Biochemist: The target is a PilZ domain-containing protein from Novosphingobium: MHPRHEVLLEARCRKSKWHVFAVELADISEGGCCFAGAAEDFVPAQRVALRMAHLKAIEAEVRWISGGRVGVVFLTPLSREAIDDLARHYGIPSERQWR

The starting minibinder is: VEELVDEMERVIAESPPAAQNILEDYFWDALLRAQQYPSESQRRYVLLRALEYMRRFAELARRAAQ

Predicted complex (target, then binder):
């Protein structure tokens, strides 16, 4: 099981040869991510690419669309090291109670 | 517009490996900026200016790698 990390991270989604737009990641794992804030013109099985935090483009496929959110799976899982680095720099403390 | 995108991708592919990620990041941002304009001529202008910048950056990167 690959843990999902809640993050505050903007990414760019390339939907076609020259269509690129901004999205906001909600969470990320080695196998995929969920993002929101995008236009609702995605369809299941659609291939897209993502760039975030100056990483090389990540090839992904849309798995679900619900309530303004889009879930994708990565064609090649990100390394644990890459996910740990992203969570360190952009992670949101999810279980911590602030007083 | 397609021919400009093809040329921008070629500039990246021909650049030194150390510059490719930076150039690709700039390229995606240029595509994003171009989408903000309603007319094809304005989008084309944005992409042309971006291509000019990418060519200059790639040339500087090649000189630095020598």
């Amino acid at each position: 099981m690959h843990p999902r990390h809640e993050v505050l991270l903007e990414a760019r989604c390339r939907k076609s040869k020259w269509h690129v737009f901004a999205v906001e990641l909600a969470d990320i794992s080695e196998g995929g991510c969920c993002f929101a804030g995008a236009a609702e013109d995605f369809v299941p099985a659609q291939r897209v690419a993502l760039r975030m935090a100056h990483l090389k483009a990540i090839e992904a496929e849309v798995r679900w669309i619900s309530g303004g959110r889009v879930g994708v799976v990565f064609l090649t899982p990100l390394s644990r090291e890459a996910i740990d680095d992203l969570a360190r720099h952009y992670g949101i403390p999810s279980e911590r109670q602030w007083r | 517009v397609e021919e400009l995108v093809d040329e921008m991708e070629r500039v990246i592919a021909e650049s030194p490996p150390a510059a490719q990620n930076i150039l690709e990041d700039y390229f995606w941002d240029a595509l994003l900026r171009a989408q903000q304009y309603p007319s094809e001529s304005q989008r084309r202008y944005v992409l042309l200016r971006a291509l000019e910048y990418m060519r200059r950056f790639a040339e500087l990167a090649r000189r630095a790698a020598q």

All structures and binding changes discussed here are computed predictions, not observations.

Assess whether the binder edit Q35N damages binding.

Structural biologist: It doesn't; predicted binding improves. On the binder's second helix, Asn35 keeps glutamine's hydrogen bond to the backbone of target Trp18 and its contact with target His19, and now also rests against Trp18. The shorter amide may fit this loop more snugly. This design becomes the reference, our best so far.

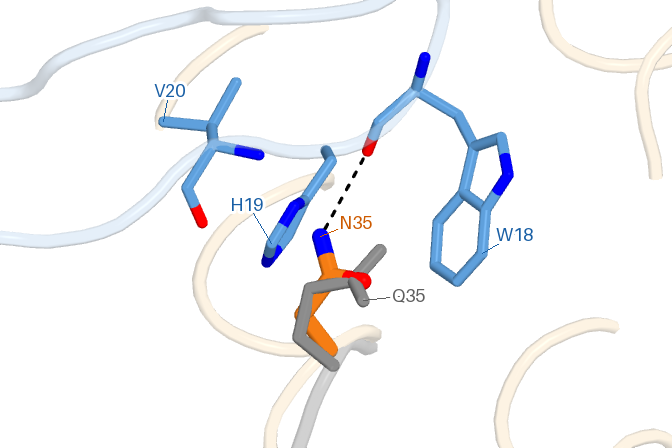
Q35N near target Trp18, His19 and Val20, with the old side chain gray, the new one orange and target residues blue. Throughout, dashed lines are the polar contacts of just the one model drawn; the discussion ignores those that don't recur across predictions.

Biochemist: Is it true, as my colleague thinks, that E2K with A30G and L31I binds more poorly than the reference?

Structural biologist: Yes, the prediction agrees, so we drop them. In the binder's first helix, position 2 moves from target Lys17 to Trp18, possibly through charge repulsion. Binder Ile31 adds target His19 to leucine's contacts. Position 30 makes no lasting contact either way, though glycine can destabilize a helix. No single edit can be blamed.

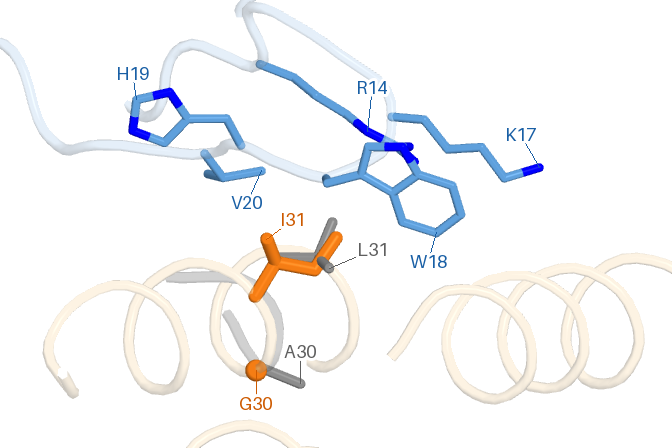
L31I and A30G, with target Trp18, His19 and Val20.

Biochemist: Give me a call on L32Y: keep, cut, or indifferent?

Structural biologist: Cut; predicted binding worsens. Tyrosine retains leucine's contacts with target Arg12, Val20 and Phe21 and reaches Ala22. However, binder Glu24 and Asp25 lose their salt bridges to target Arg51 and Arg12, respectively. With these neighbors, the ring seems to displace useful charge pairs.

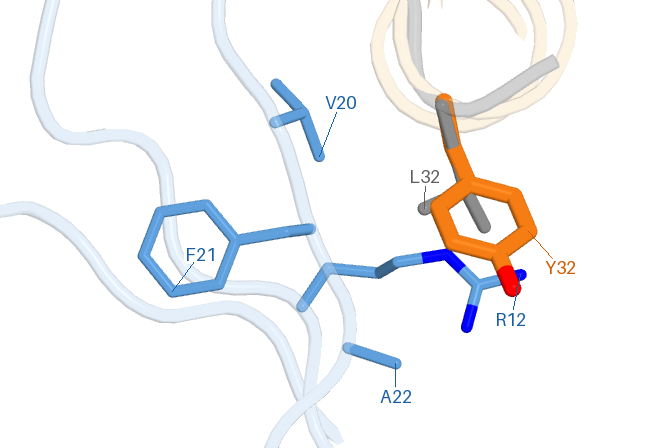
L32Y, with target Arg12, Val20, Phe21 and Ala22.

Biochemist: Which better describes the variant with E9Y, L31V and N35E: stronger than the reference, or weaker?

Structural biologist: Far weaker, by prediction. In the reference, binder Glu9 pairs with target Arg14, while binder Leu31 and Asn35 hold the region around target Trp18. The variant cannot be placed reliably, so its contacts offer no explanation.

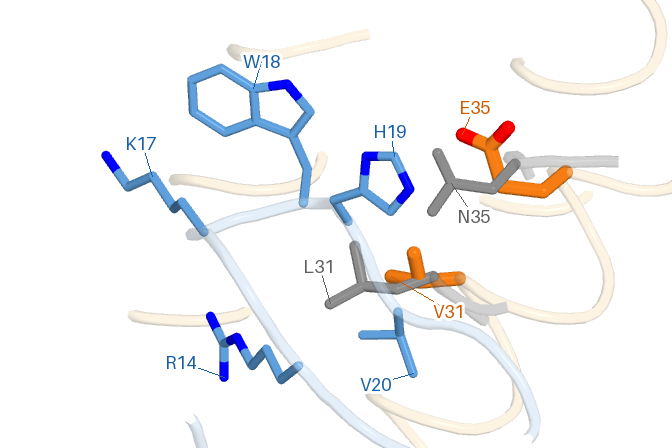
L31V and N35E, with target Arg14, Trp18 and Val20.

Biochemist: Describe how the variant with E24K, L31P and N35Y binds compared with the reference.

Structural biologist: Much more weakly in the model, with no dependable bound arrangement. Lysine reverses a charge facing target Arg51, proline may distort the second helix, and tyrosine replaces the amide bonded to target Trp18. Any of these could contribute.

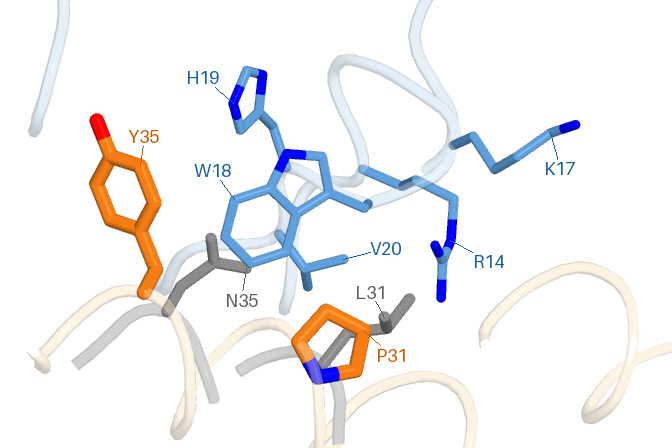
L31P and N35Y, with target Trp18, His19 and Val20.

Biochemist: Is the E2T variant a stronger binder than the reference?

Structural biologist: No, it is predicted to be about equivalent, so the reference stays. Threonine lies against target Lys17 as glutamate does, suggesting that binder position 2 needs no negative charge.

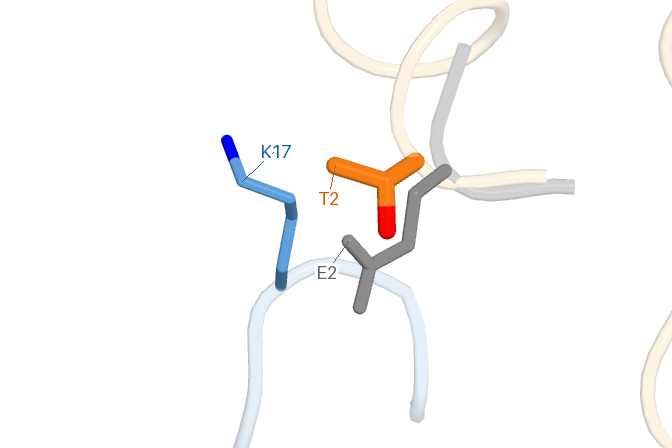
E2T, with target Lys17.

Biochemist: Assess whether L31I with L32Y damages binding.

Structural biologist: It does; predicted binding suffers greatly. Binder Ile31 still touches target Trp18 and Val20, but target Arg12 loses both its contact with binder position 32 and its bonds to binder Asp25. The drop exceeds that for L32Y alone, so isoleucine, which branches close to the backbone, probably adds a cost here.

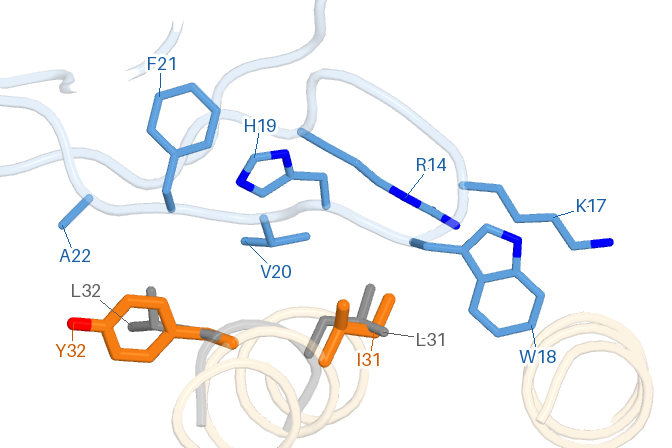
L31I and L32Y, with target Trp18, Val20 and Phe21.

Biochemist: My colleague expects E24K alone to bind more poorly than the reference. Do you agree?

Structural biologist: Yes, predicted binding is far poorer. Binder Glu24 forms a salt bridge with target Arg51, and lysine would put like charges together. Repulsion is a plausible cause, although the variant has no trustworthy structure to inspect.

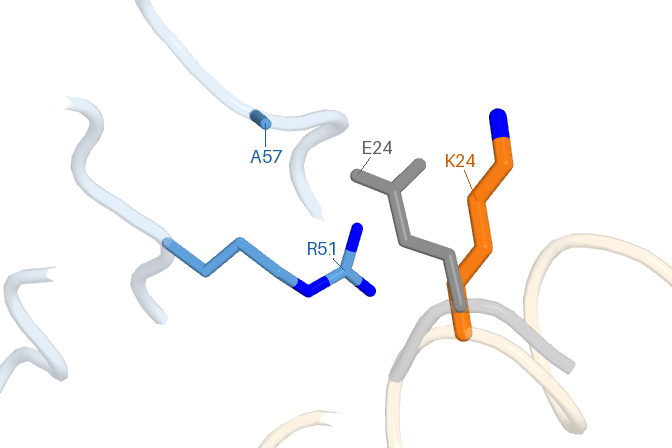
E24K, with target Arg51 and Ala57.

Biochemist: What is your call on E2W with W28I and L31I: keep, cut, or indifferent?

Structural biologist: Cut; computed binding falls sharply, and the binder's placement becomes uncertain. Binder Trp28 spans the target's strands, touching Arg12, Arg14, Val20, Ala49, Leu50 and Arg51, plus Ala57 in a loop. Isoleucine probably cannot cover that surface, though this trial does not isolate its effect.

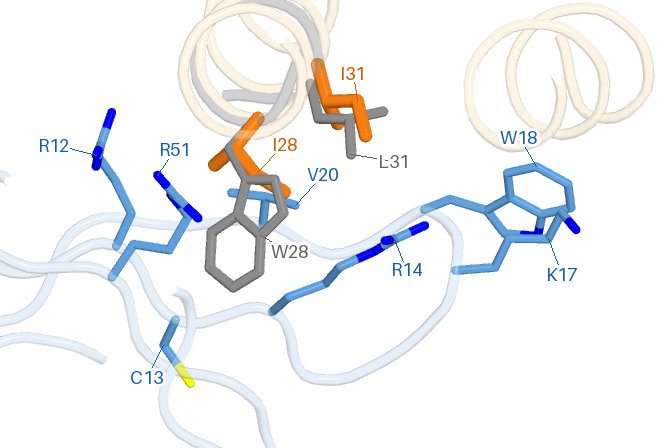
W28I and L31I, with target Arg12, Arg14, Trp18 and Arg51.

Biochemist: Is E2K with D25G better described as stronger or weaker than the reference?

Structural biologist: Weaker, the model says. Binder Asp25 bridges target Arg12 and Arg51, whereas glycine only grazes Arg51. Binder Lys2 again shifts from target Lys17 to Trp18. Both edits remove acids beside a positive surface, which may explain the loss.

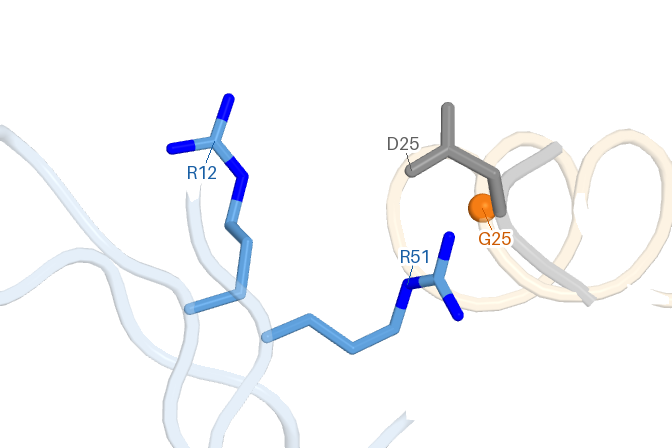
D25G, with target Arg12 and Arg51.

Biochemist: Describe how D25A with F27E and W28D compares with the reference.

Structural biologist: It is expected to bind far more weakly, and no convincing complex emerges. The binder gives up Asp25's charge, the Phe27 ring against target Arg14, and the broad Trp28 ring. The new acids apparently cannot compensate, even among arginines.

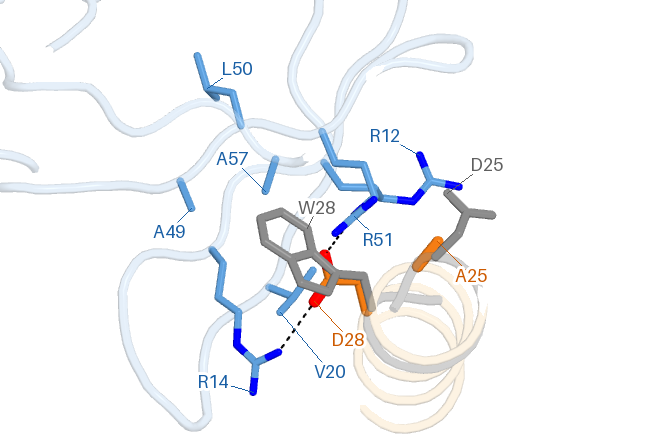
W28D and D25A, with target Arg12, Arg14 and Arg51.

Biochemist: Is the L32F variant stronger than the reference?

Structural biologist: No, it is predicted to be weaker. Like tyrosine, phenylalanine gains target Ala22. Meanwhile, binder Glu24 loses its salt bridge to target Arg51, binder Asp25 its backbone hydrogen bond to target Arg12, and binder Val5 its contact with target Trp18. Ring bulk, rather than the hydroxyl, seems the difficulty in this setting.

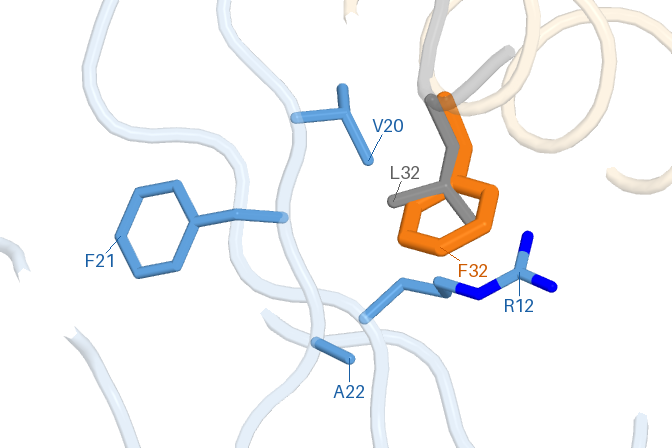
L32F, with target Arg12, Val20, Phe21 and Ala22.

Biochemist: Assess whether E3D with F27M damages binding.

Structural biologist: It doesn't; modelled binding improves, and both edits enter the reference. Binder position 3 has no persistent target contact before or after, and binder Met27 only brushes target Arg14, against which phenylalanine packs. The contacts don't explain this gain.

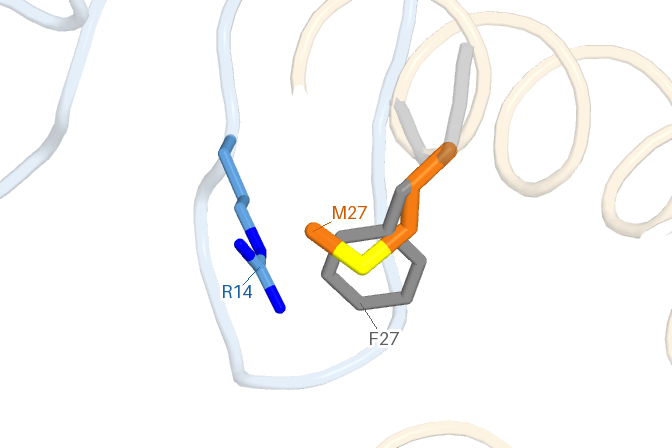
F27M, with target Arg14.

Biochemist: My colleague thinks D25E with D29E and L32Y binds more poorly than the reference. What is your opinion?

Structural biologist: It is predicted to bind more strongly, and becomes the reference. Binder position 25 leaves target Arg12 and Arg51 to hydrogen-bond with target His54. Binder Glu29 forms a salt bridge with target Arg12, which the shorter aspartate scarcely reaches, and binder Tyr32 adds target Ala22. The longer acids may accommodate a ring that is unfavorable alone, though the credit cannot be divided.

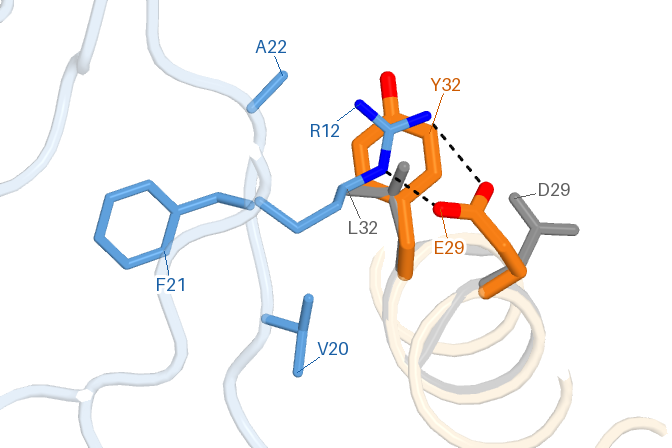
L32Y and D29E, with target Arg12, Val20, Phe21 and Ala22.

Biochemist: Give me a call on N21W with L31E and N35I: keep, cut, or indifferent?

Structural biologist: Cut; predicted binding is much worse. Binder Asn21 hydrogen-bonds to target Arg51 and the His54 backbone, whereas tryptophan merely leans on target His54 and Lys56. Binder Ile35 loses the bond to target Trp18's backbone, and binder Glu25 leaves target His54. Binder Glu31 gains bonds to target Arg14 and Trp18, apparently too little in return.

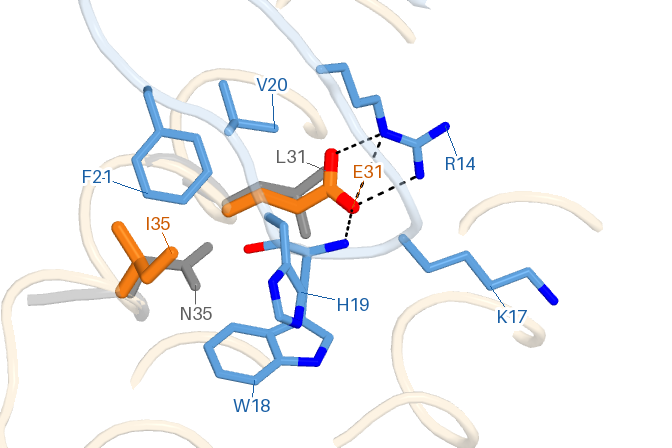
L31E and N35I, with target Arg14, Trp18, His19 and Phe21.

Biochemist: Which describes D6Q with E25D and Y32I: stronger than the reference, or weaker?

Structural biologist: Much weaker, as computed. Binder position 6 loses its salt bridge with target Lys17, position 25 trades target His54 for a salt bridge with Arg51, and position 32 no longer reaches target Ala22. Lost charge and shorter reach may both matter.

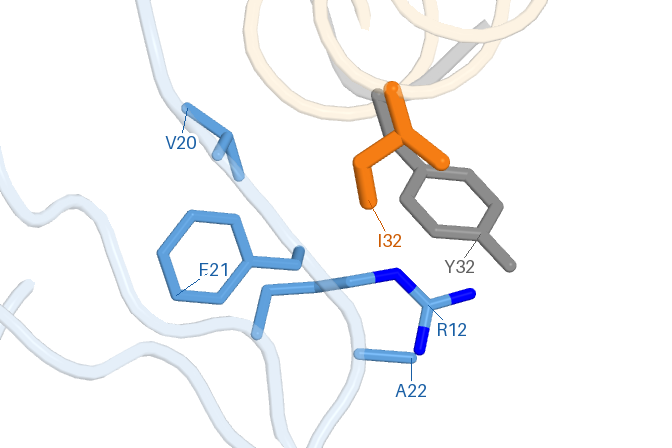
Y32I, with target Arg12, Val20, Phe21 and Ala22.

Biochemist: Is the V5M variant a stronger binder than the reference?

Structural biologist: No, it is predicted to be far weaker. Methionine touches target Lys17 and Trp18 just as valine does, so the contacts leave the loss unexplained. This first-helix site may need a compact side chain.

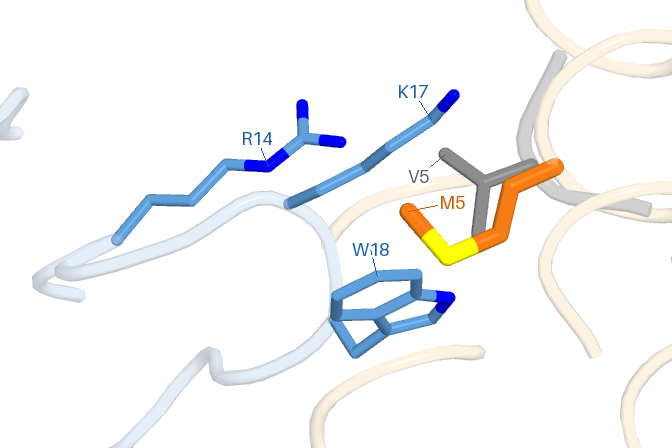
V5M, with target Arg14, Lys17 and Trp18.

Biochemist: Which design is best overall?

Structural biologist: The one carrying E3D, D25E, F27M, D29E, L32Y and Q35N. It is predicted to bind far better than the start, with a confidently modelled interface: VEDLVDEMERVIAESPPAAQNILEEYMWEALYRANQYPSESQRRYVLLRALEYMRRFAELARRAAQ

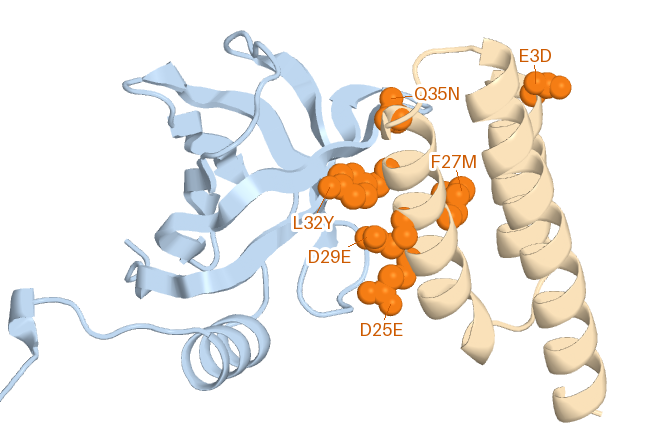
The final complex, with the target pale blue, the binder pale orange and side chains that differ from the start as orange spheres.

Biochemist: What does this target want from a binder?

Structural biologist: The predictions favor a helix with a hydrophobic center and acidic edges. On the binder, broad Trp28 covers the target's strands, and Leu31 meets target Trp18 and Val20. Binder Asp6, Glu9, Glu24 and Glu29 pair with target Lys17, Arg14, Arg51 and Arg12, respectively, with the clearest evidence for Glu24. Small amides at binder positions 21 and 35 bond to the backbone of target loops, and compact Val5 sits against target Lys17 and Trp18. Binder Tyr32 is favored in the company of Glu25 and Glu29, while position 2 tolerates threonine.

The predictions argue against lysine at 24, methionine at 5, and a ring introduced alone at 32. Replacing binder Asn21, Trp28 or Leu31 also looks unfavorable, although that evidence comes only from combined edits.